Side chains at the interface between a minibinder and a Parvimonas chemotaxis protein

The target is a chemotaxis protein from Parvimonas, possibly just one domain of it: MKKKILALVFTCILLAGCSNSQKEKELQTKVEQLEEKNKELEDTIKKLEESQKKYERLSKINKYVEDFTAKYTKSTMFAVATFNDETNSFNIQLLEQAASDVSRMIGYKNNGKVNKNVLDLWETEITGTAIEASNNLKNINVTVKILQPLDKTKTIVEVKDGNVIKDIMK

The starting design is a 77-residue helical minibinder: MSIEEKEEIIEEFREILLSYLLDASKKGKGKKFDNIFLSIFVSFIKAILANDGDEDEAEKIERFQTRKFILEANDIL

The predicted pose of the binder on its target:
Amino acid sequence: MKKKILALVFTCILLAGCSNSQKEKELQTKVEQLEEKNKELEDTIKKLEESQKKYERLSKINKYVEDFTAKYTKSTMFAVATFNDETNSFNIQLLEQAASDVSRMIGYKNNGKVNKNVLDLWETEITGTAIEASNNLKNINVTVKILQPLDKTKTIVEVKDGNVIKDIMK
Amino acid sequence: MSIEEKEEIIEEFREILLSYLLDASKKGKGKKFDNIFLSIFVSFIKAILANDGDEDEAEKIERFQTRKFILEANDIL
């Protein structure tokens, strides 16, 4: 709509020819003014389109923050999500029993007591949660992070575009 | 939940239990493990067999009980 309207206005100006030099000069001045206005409108349209893309992206992320939280507050992996725009990350915070159980598994790693059953449990419940979230946010260029239960400044699993890029149990 | 699905869950649980029984035997903790895990194992089987609810709720119960069992066994051994 916007580009077709601008093209129509330009065509109408071209059809309004002038046969004497003084009217021709006035028309040339109007053409230059309209060309400047068209450039300003094109720049404004580009800025609005960029803002719309940012809004649509944030809308998709915030929708999934709500959906993730609704699902995982009813889950045995009790968790909530937030989006951090500064780090461009979808942050998962484990709560209550989930936080306690994950802290126990981290303790097993630190004490050399990790076996196949603990590794399978971690991969299914922890890494799998991050991969699920990443797949729901694919093509949005967001890093999914599971926060360390006892220190929110640290991460235990990071996933981007379905690819695990950090896993402290590995 | 069908009886076949219950049997699959019980078989997976049995495999986890056997892995811990072997580890307990290697560490000389077999008697301590048996005393603690017999009642836990029976409780898990009873919960699985008694489940006649929603399939999603059954999966939550099964996953939570399995996680609890693995963590308790790993703390002991």
């Amino acid at each position: 709509m916007k580009k077709k309207i601008l093209a129509l206005v330009f065509t109408c100006i071209l059809l309004a020819g002038c046969s004497n030099s003084q009217k021709e000069k006035e028309l040339q001045t109007k053409v230059e003014q309209l060309e400047e206005k068209n450039k300003e409108l094109e720049d404004t349209i580009k800025k609005l389109e960029e803002s719309q893309k940012k809004y649509e992206r944030l809308s998709k992320i915030n929708k999934y923050v709500e959906d993730f939280t609704a699902k995982y507050t009813k889950s045995t992996m009790f968790a909530v999500a937030t989006f951090n725009d500064e780090t461009n990350s979808f942050n998962i915070q484990l709560l209550e029993q989930a936080a306690s159980d994950v802290s126990r598994m981290i303790g097993y790693k630190n004490n050399g007591k990790v076996n196949k059953n603990v590794l399978d449990l971690w991969e299914t419940e922890i890494t799998g949660t991050a991969i699920e979230a990443s797949n729901n946010l694919k093509n949005i260029n967001v890093t999914v992070k599971i926060l360390q239960p006892l220190d929110k400044t640290k991460t235990i699993v990071e996933v981007k575009d379905g690819n695990v890029i950090k896993d402290i149990m590995k | 939940m069908s009886i076949e699905e219950k049997e699959e869950i019980i078989e997976e649980f049995r495999e986890i239990l056997l892995s811990y029984l072997l580890d307990a035997s290697k560490k000389g903790k077999g008697k301590k493990f048996d005393n603690i895990f017999l009642s836990i194992f029976v409780s898990f089987i009873k919960a699985i067999l008694a489940n006649d609810g929603d399939e999603d709720e059954a999966e939550k119960i099964e996953r939570f009980q399995t996680r609890k069992f693995i963590l308790e066994a790993n703390d002991i051994l």

Its third helix makes most of the contacts. Arg67 forms salt bridges with the target's Asp101 and Glu125, Ile70 and Leu71 lie against target helices, and Glu72 and Asp75 pair with the target's Arg104. From the first helix, Ser19 and Tyr20 reach the target's Asn117 and Asn115.

All structures and effects here are computed from predicted complexes, not measured. Each step mutates the template, meaning the best design so far.

1. Binder isoleucine 70, which rests on the target's Asn117 and Leu121, goes to leucine. The variant is predicted to associate far less readily than the template. No reliable docking emerges. The two side chains are isomers, so the position probably depends on shape as well as hydrophobicity.

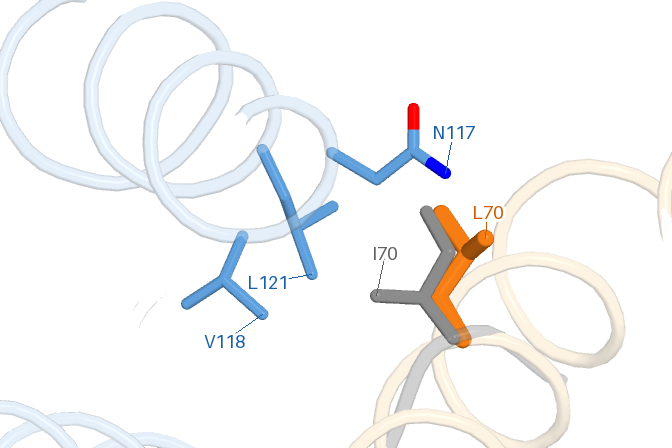
Isoleucine 70 to leucine beside target Asn117, Val118 and Leu121, with the old side chain gray, the new one orange and target residues blue. Each close-up shows one of several predicted models, with close polar atoms joined by dashes; the text goes by what most predictions agree on, which may be fewer bonds.

2. Binder leucine 71 becomes glutamate. The leucine packs against the target's Asp101, Arg104 and Tyr108, and its backbone hydrogen-bonds to the latter two. In prediction, this variant performs far worse than the template. Its placement is uncertain, plausibly because burying a carboxylate near Asp101 is costly.

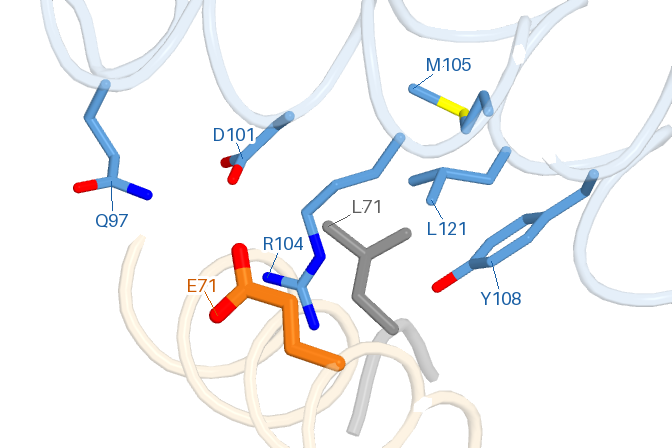
Leucine 71 to glutamate, overlaid on the earlier pose near target Asp101, Arg104 and Tyr108.

3. Binder lysine 27 goes to arginine and lysine 68 to glutamine; neither lysine touches the target consistently. Carrying both, the binder is predicted to bind better and becomes the template. Arg27 stays out of contact, while Gln68 hydrogen-bonds to the target's Asp101, and binder Leu71 now also reaches target Leu121. The new bond may explain the gain, but neither mutation is tested alone.

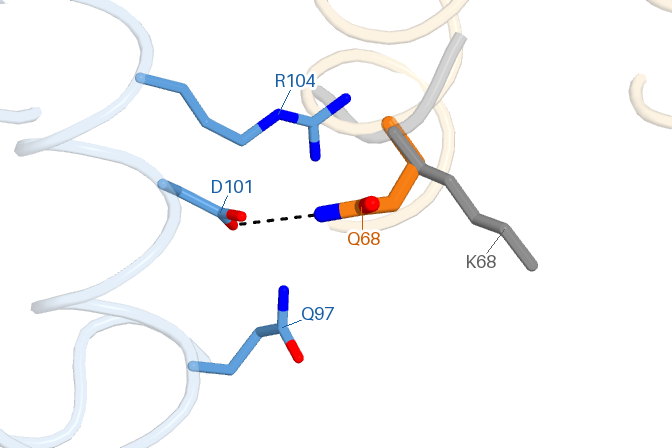
Lysine 68 to glutamine with target Gln97, Asp101 and Arg104.

4. Binder asparagine 74, which packs on the target's Tyr108 and Val118 and hydrogen-bonds to its Lys113 and Asn115, becomes glutamine. The binder is then expected to grip more loosely than the template. Gln74 keeps these partners, but binder Ile16, Ser19 and Tyr20 lose contacts with target Asn117 or Asn115, despite gains elsewhere. The extra methylene may shift how the binder sits.

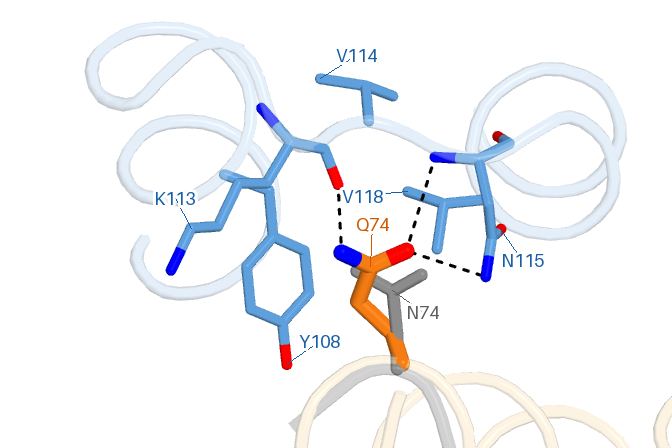
Asparagine 74 to glutamine among target Tyr108, Lys113, Asn115 and Val118.

5. Binder phenylalanine 44, on the second helix and without lasting target contact, becomes histidine. This likely makes a tighter binder, by prediction, and it is carried forward. His44 also stays clear of the target. The backbone of binder Asp75 gains a hydrogen bond to target Lys113, while Ile16 and Ile70 lose some packing. These contacts do not clearly explain the gain.

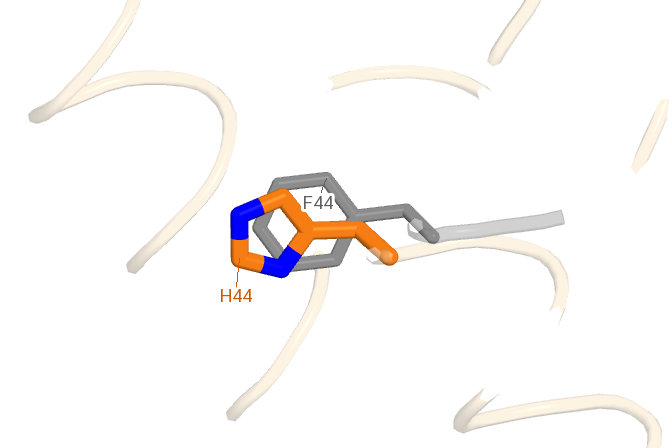
Phenylalanine 44 to histidine, with no target residue close enough to draw.

6. Binder tyrosine 20 goes to serine. The tyrosine lies against the target's Asn115 and Asn117 and hydrogen-bonds to Asn115. The modelled variant associates far less readily than the template. Ser20 only grazes Asn117, and the bonds from binder Ser19 to target Asn117 and binder Arg67 to target Glu125 disappear. Serine is probably too small to brace this edge.

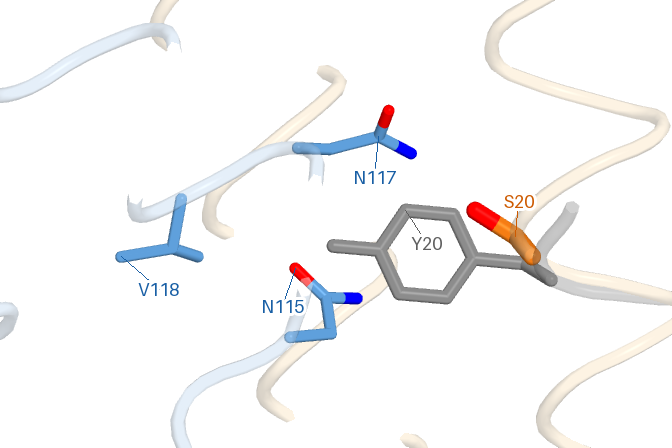
Tyrosine 20 to serine near target Asn115, Asn117 and Val118.

7. Binder glutamate 72, which in the current template only brushes the target's Arg104, becomes aspartate. This variant is predicted to perform better and takes over as the template. Asp72 forms a salt bridge with Arg104, and binder Leu71 adds packing on target Met105. The shorter, less flexible side chain may hold the same charge in a better position.

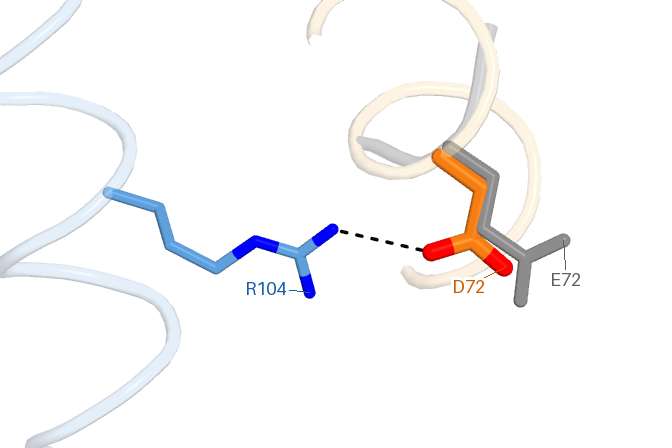
Glutamate 72 to aspartate with target Arg104.

8. Binder tyrosine 20, still packed on the target's Asn115 and Asn117, goes to leucine. Carrying it, the binder is computed to bind far worse than the template. Leu20 hardly reaches either asparagine, and binder Asn74 loses its bond to the backbone of target Lys113. Together with serine, this suggests that tyrosine's long, flat ring is what suits these amides.

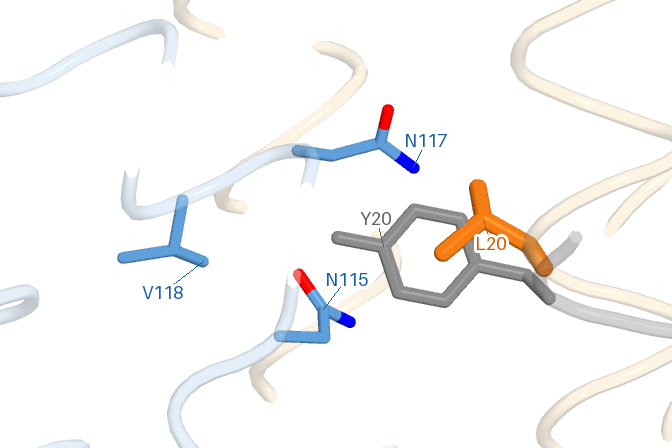
Tyrosine 20 to leucine near target Asn115, Asn117 and Val118.

9. Binder asparagine 74 goes to glutamine on the updated template, where it still contacts the target's Tyr108, Lys113, Asn115 and Val118. The predicted grip is looser than the template's. Gln74 reproduces those contacts, but neighbouring Asp75 loses its backbone bond to target Lys113. Again, the longer side chain seems to fit at its neighbours' expense.

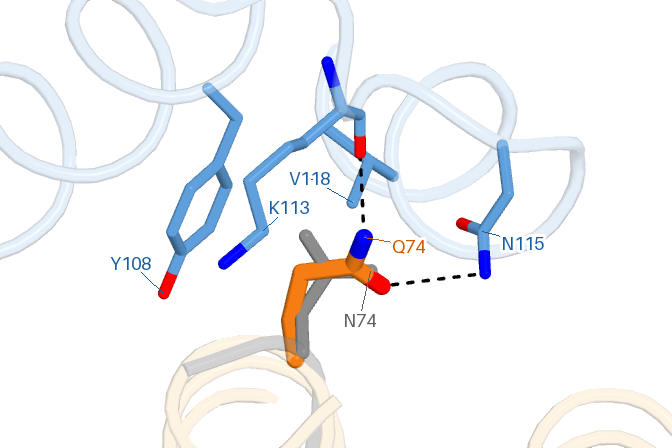
Asparagine 74 to glutamine beside target Tyr108, Lys113, Asn115 and Val118.

10. Binder glutamine 68, hydrogen-bonded to target Asp101, becomes arginine, and asparagine 74, set against the target's Lys113–Asn115 loop, becomes histidine. The pair likely makes a far looser binder, according to the prediction. Arg68 forms a salt bridge with Asp101 but approaches the target's like-charged Arg104. His74 lacks the hydrogen bond to Asn115, and binder Asp75 loses its bond to Lys113. Either mutation could be responsible.

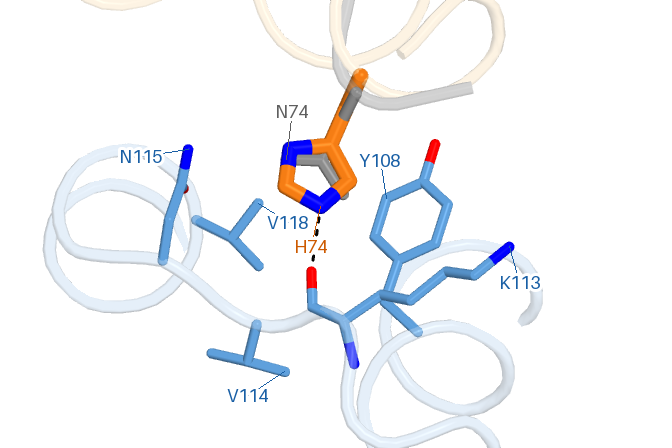
Asparagine 74 to histidine among target Tyr108, Lys113, Asn115 and Val118.

11. Binder tyrosine 20, lying on target Asn115 and Asn117, goes to serine, and leucine 71, packed on target Asp101, Arg104, Met105, Tyr108 and Leu121, goes to methionine. The variant is expected to associate far less readily than the template. Ser20 scarcely makes contact, and Met71 loses Leu121 and the backbone bond to Arg104. Serine alone was already very costly, so methionine's share is unclear.

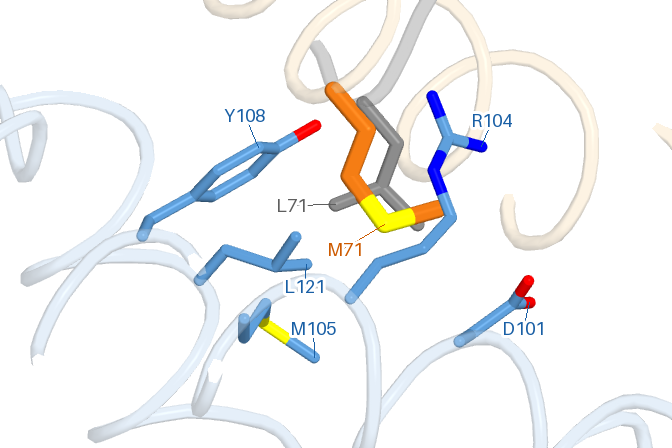
Leucine 71 to methionine with target Asp101, Arg104, Met105, Tyr108 and Leu121.

12. Binder isoleucine 70 becomes leucine and leucine 71 becomes glycine; together the originals cover a target patch that includes Met105, Tyr108, Asn117 and Leu121. Predicted performance is far worse than the template's, with no dependable binding position. Leu70 was damaging by itself, and glycine probably also empties the patch and weakens the helix.

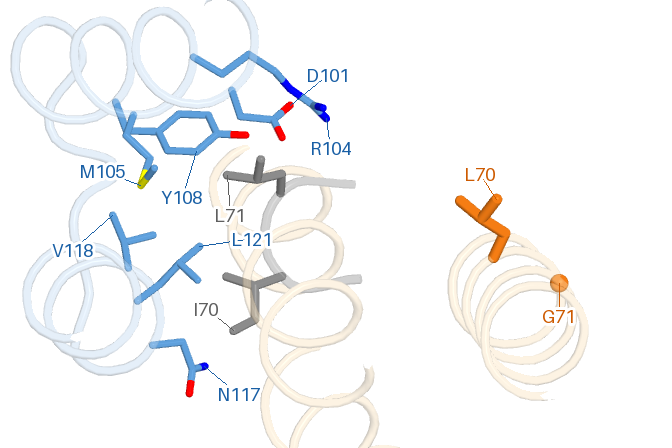
Isoleucine 70 to leucine and leucine 71 to glycine, overlaid on the earlier pose near target Met105, Tyr108 and Leu121.

13. Binder serine 19, hydrogen-bonded to target Asn117, goes to glycine, and isoleucine 70, packed on target Asn117 and Leu121, goes to asparagine. Carrying these, the binder is modelled to bind far worse than the template. It finds no convincing pose. Losing the hydroxyl and placing an amide against Leu121 could both hurt, and their effects cannot be separated.

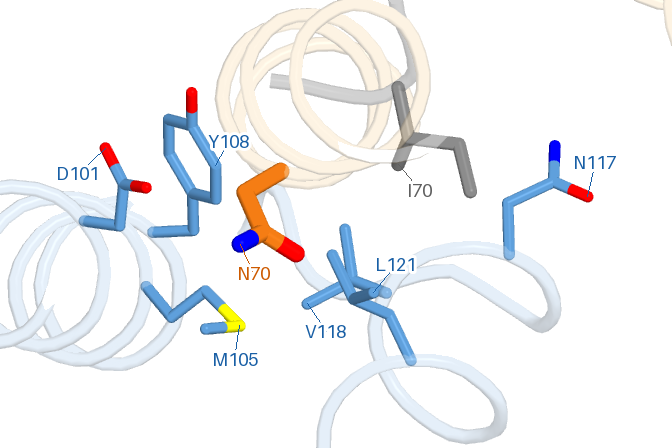
Isoleucine 70 to asparagine, overlaid on the earlier pose near target Asn117, Val118 and Leu121.

14. Binder glutamate 11, on the first helix with no regular target contact, becomes arginine. The binder is then predicted to grip more loosely than the template. Arg11 makes no steady contact either, so the contacts leave this charge reversal's effect unexplained.

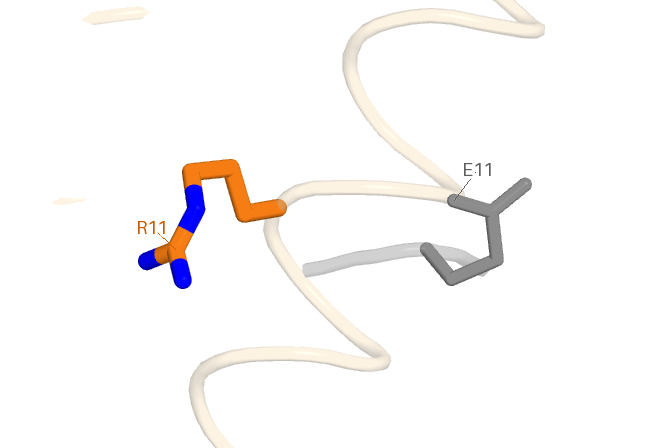
Glutamate 11 to arginine, with the old binder overlaid on the new pose and no target residue near enough to draw.

15. Binder phenylalanine 64, resting on target Thr76 and Gln97, becomes glutamine, and arginine 67 becomes valine. The arginine bridges target Asp101 and Glu125, bonds to Thr76's backbone and packs on Leu121. The likely result is a far looser binder, as computed. No trustworthy pose remains. Valine cannot form salt bridges and glutamine lacks the ring, though neither loss is isolated.

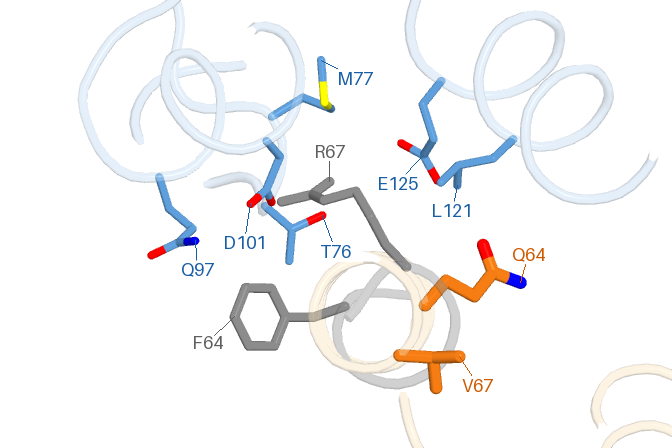
Phenylalanine 64 to glutamine and arginine 67 to valine, overlaid on the earlier pose near target Thr76, Gln97, Asp101 and Glu125.

The best design is the template from step 7, carrying lysine 27 to arginine, phenylalanine 44 to histidine, lysine 68 to glutamine and glutamate 72 to aspartate. It is predicted to bind far better than the start, with a confidently modelled interface.

Its sequence is: MSIEEKEEIIEEFREILLSYLLDASKRGKGKKFDNIFLSIFVSHIKAILANDGDEDEAEKIERFQTRQFILDANDIL

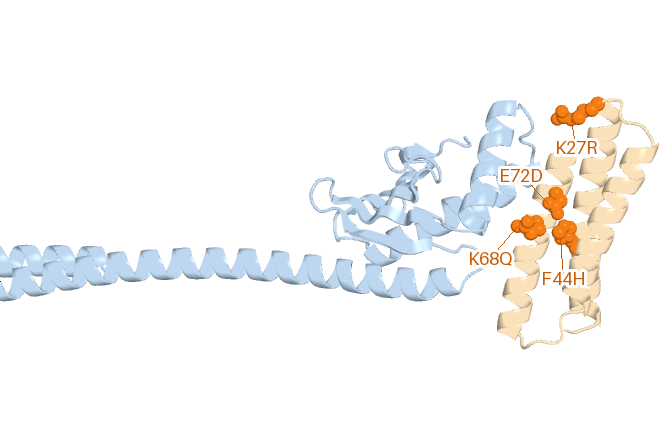
The final complex, with the target pale blue, the binder pale orange and the mutated side chains as orange spheres.

For this target, the predictions favor a binder helix with a closely fitted hydrophobic centre: Ile70 on target Asn117 and Leu121, and Leu71 on target Met105, Tyr108 and Leu121. Around it they favor complementary charges, with binder Arg67 between target Asp101 and Glu125, and binder Asp72 and Asp75 facing target Arg104. Neutral Gln68 appears to suit the space near the target's oppositely charged Asp101 and Arg104, and Phe64 covers target Thr76, although positions 64, 67 and 68 change only in pairs of mutations and 75 is untested. Near the target's Asn115, the predictions favor a compact amide at binder position 74 and tyrosine's ring at 20. They argue against reshaping Ile70, putting a negative charge at 71, lengthening Asn74 or shrinking Tyr20.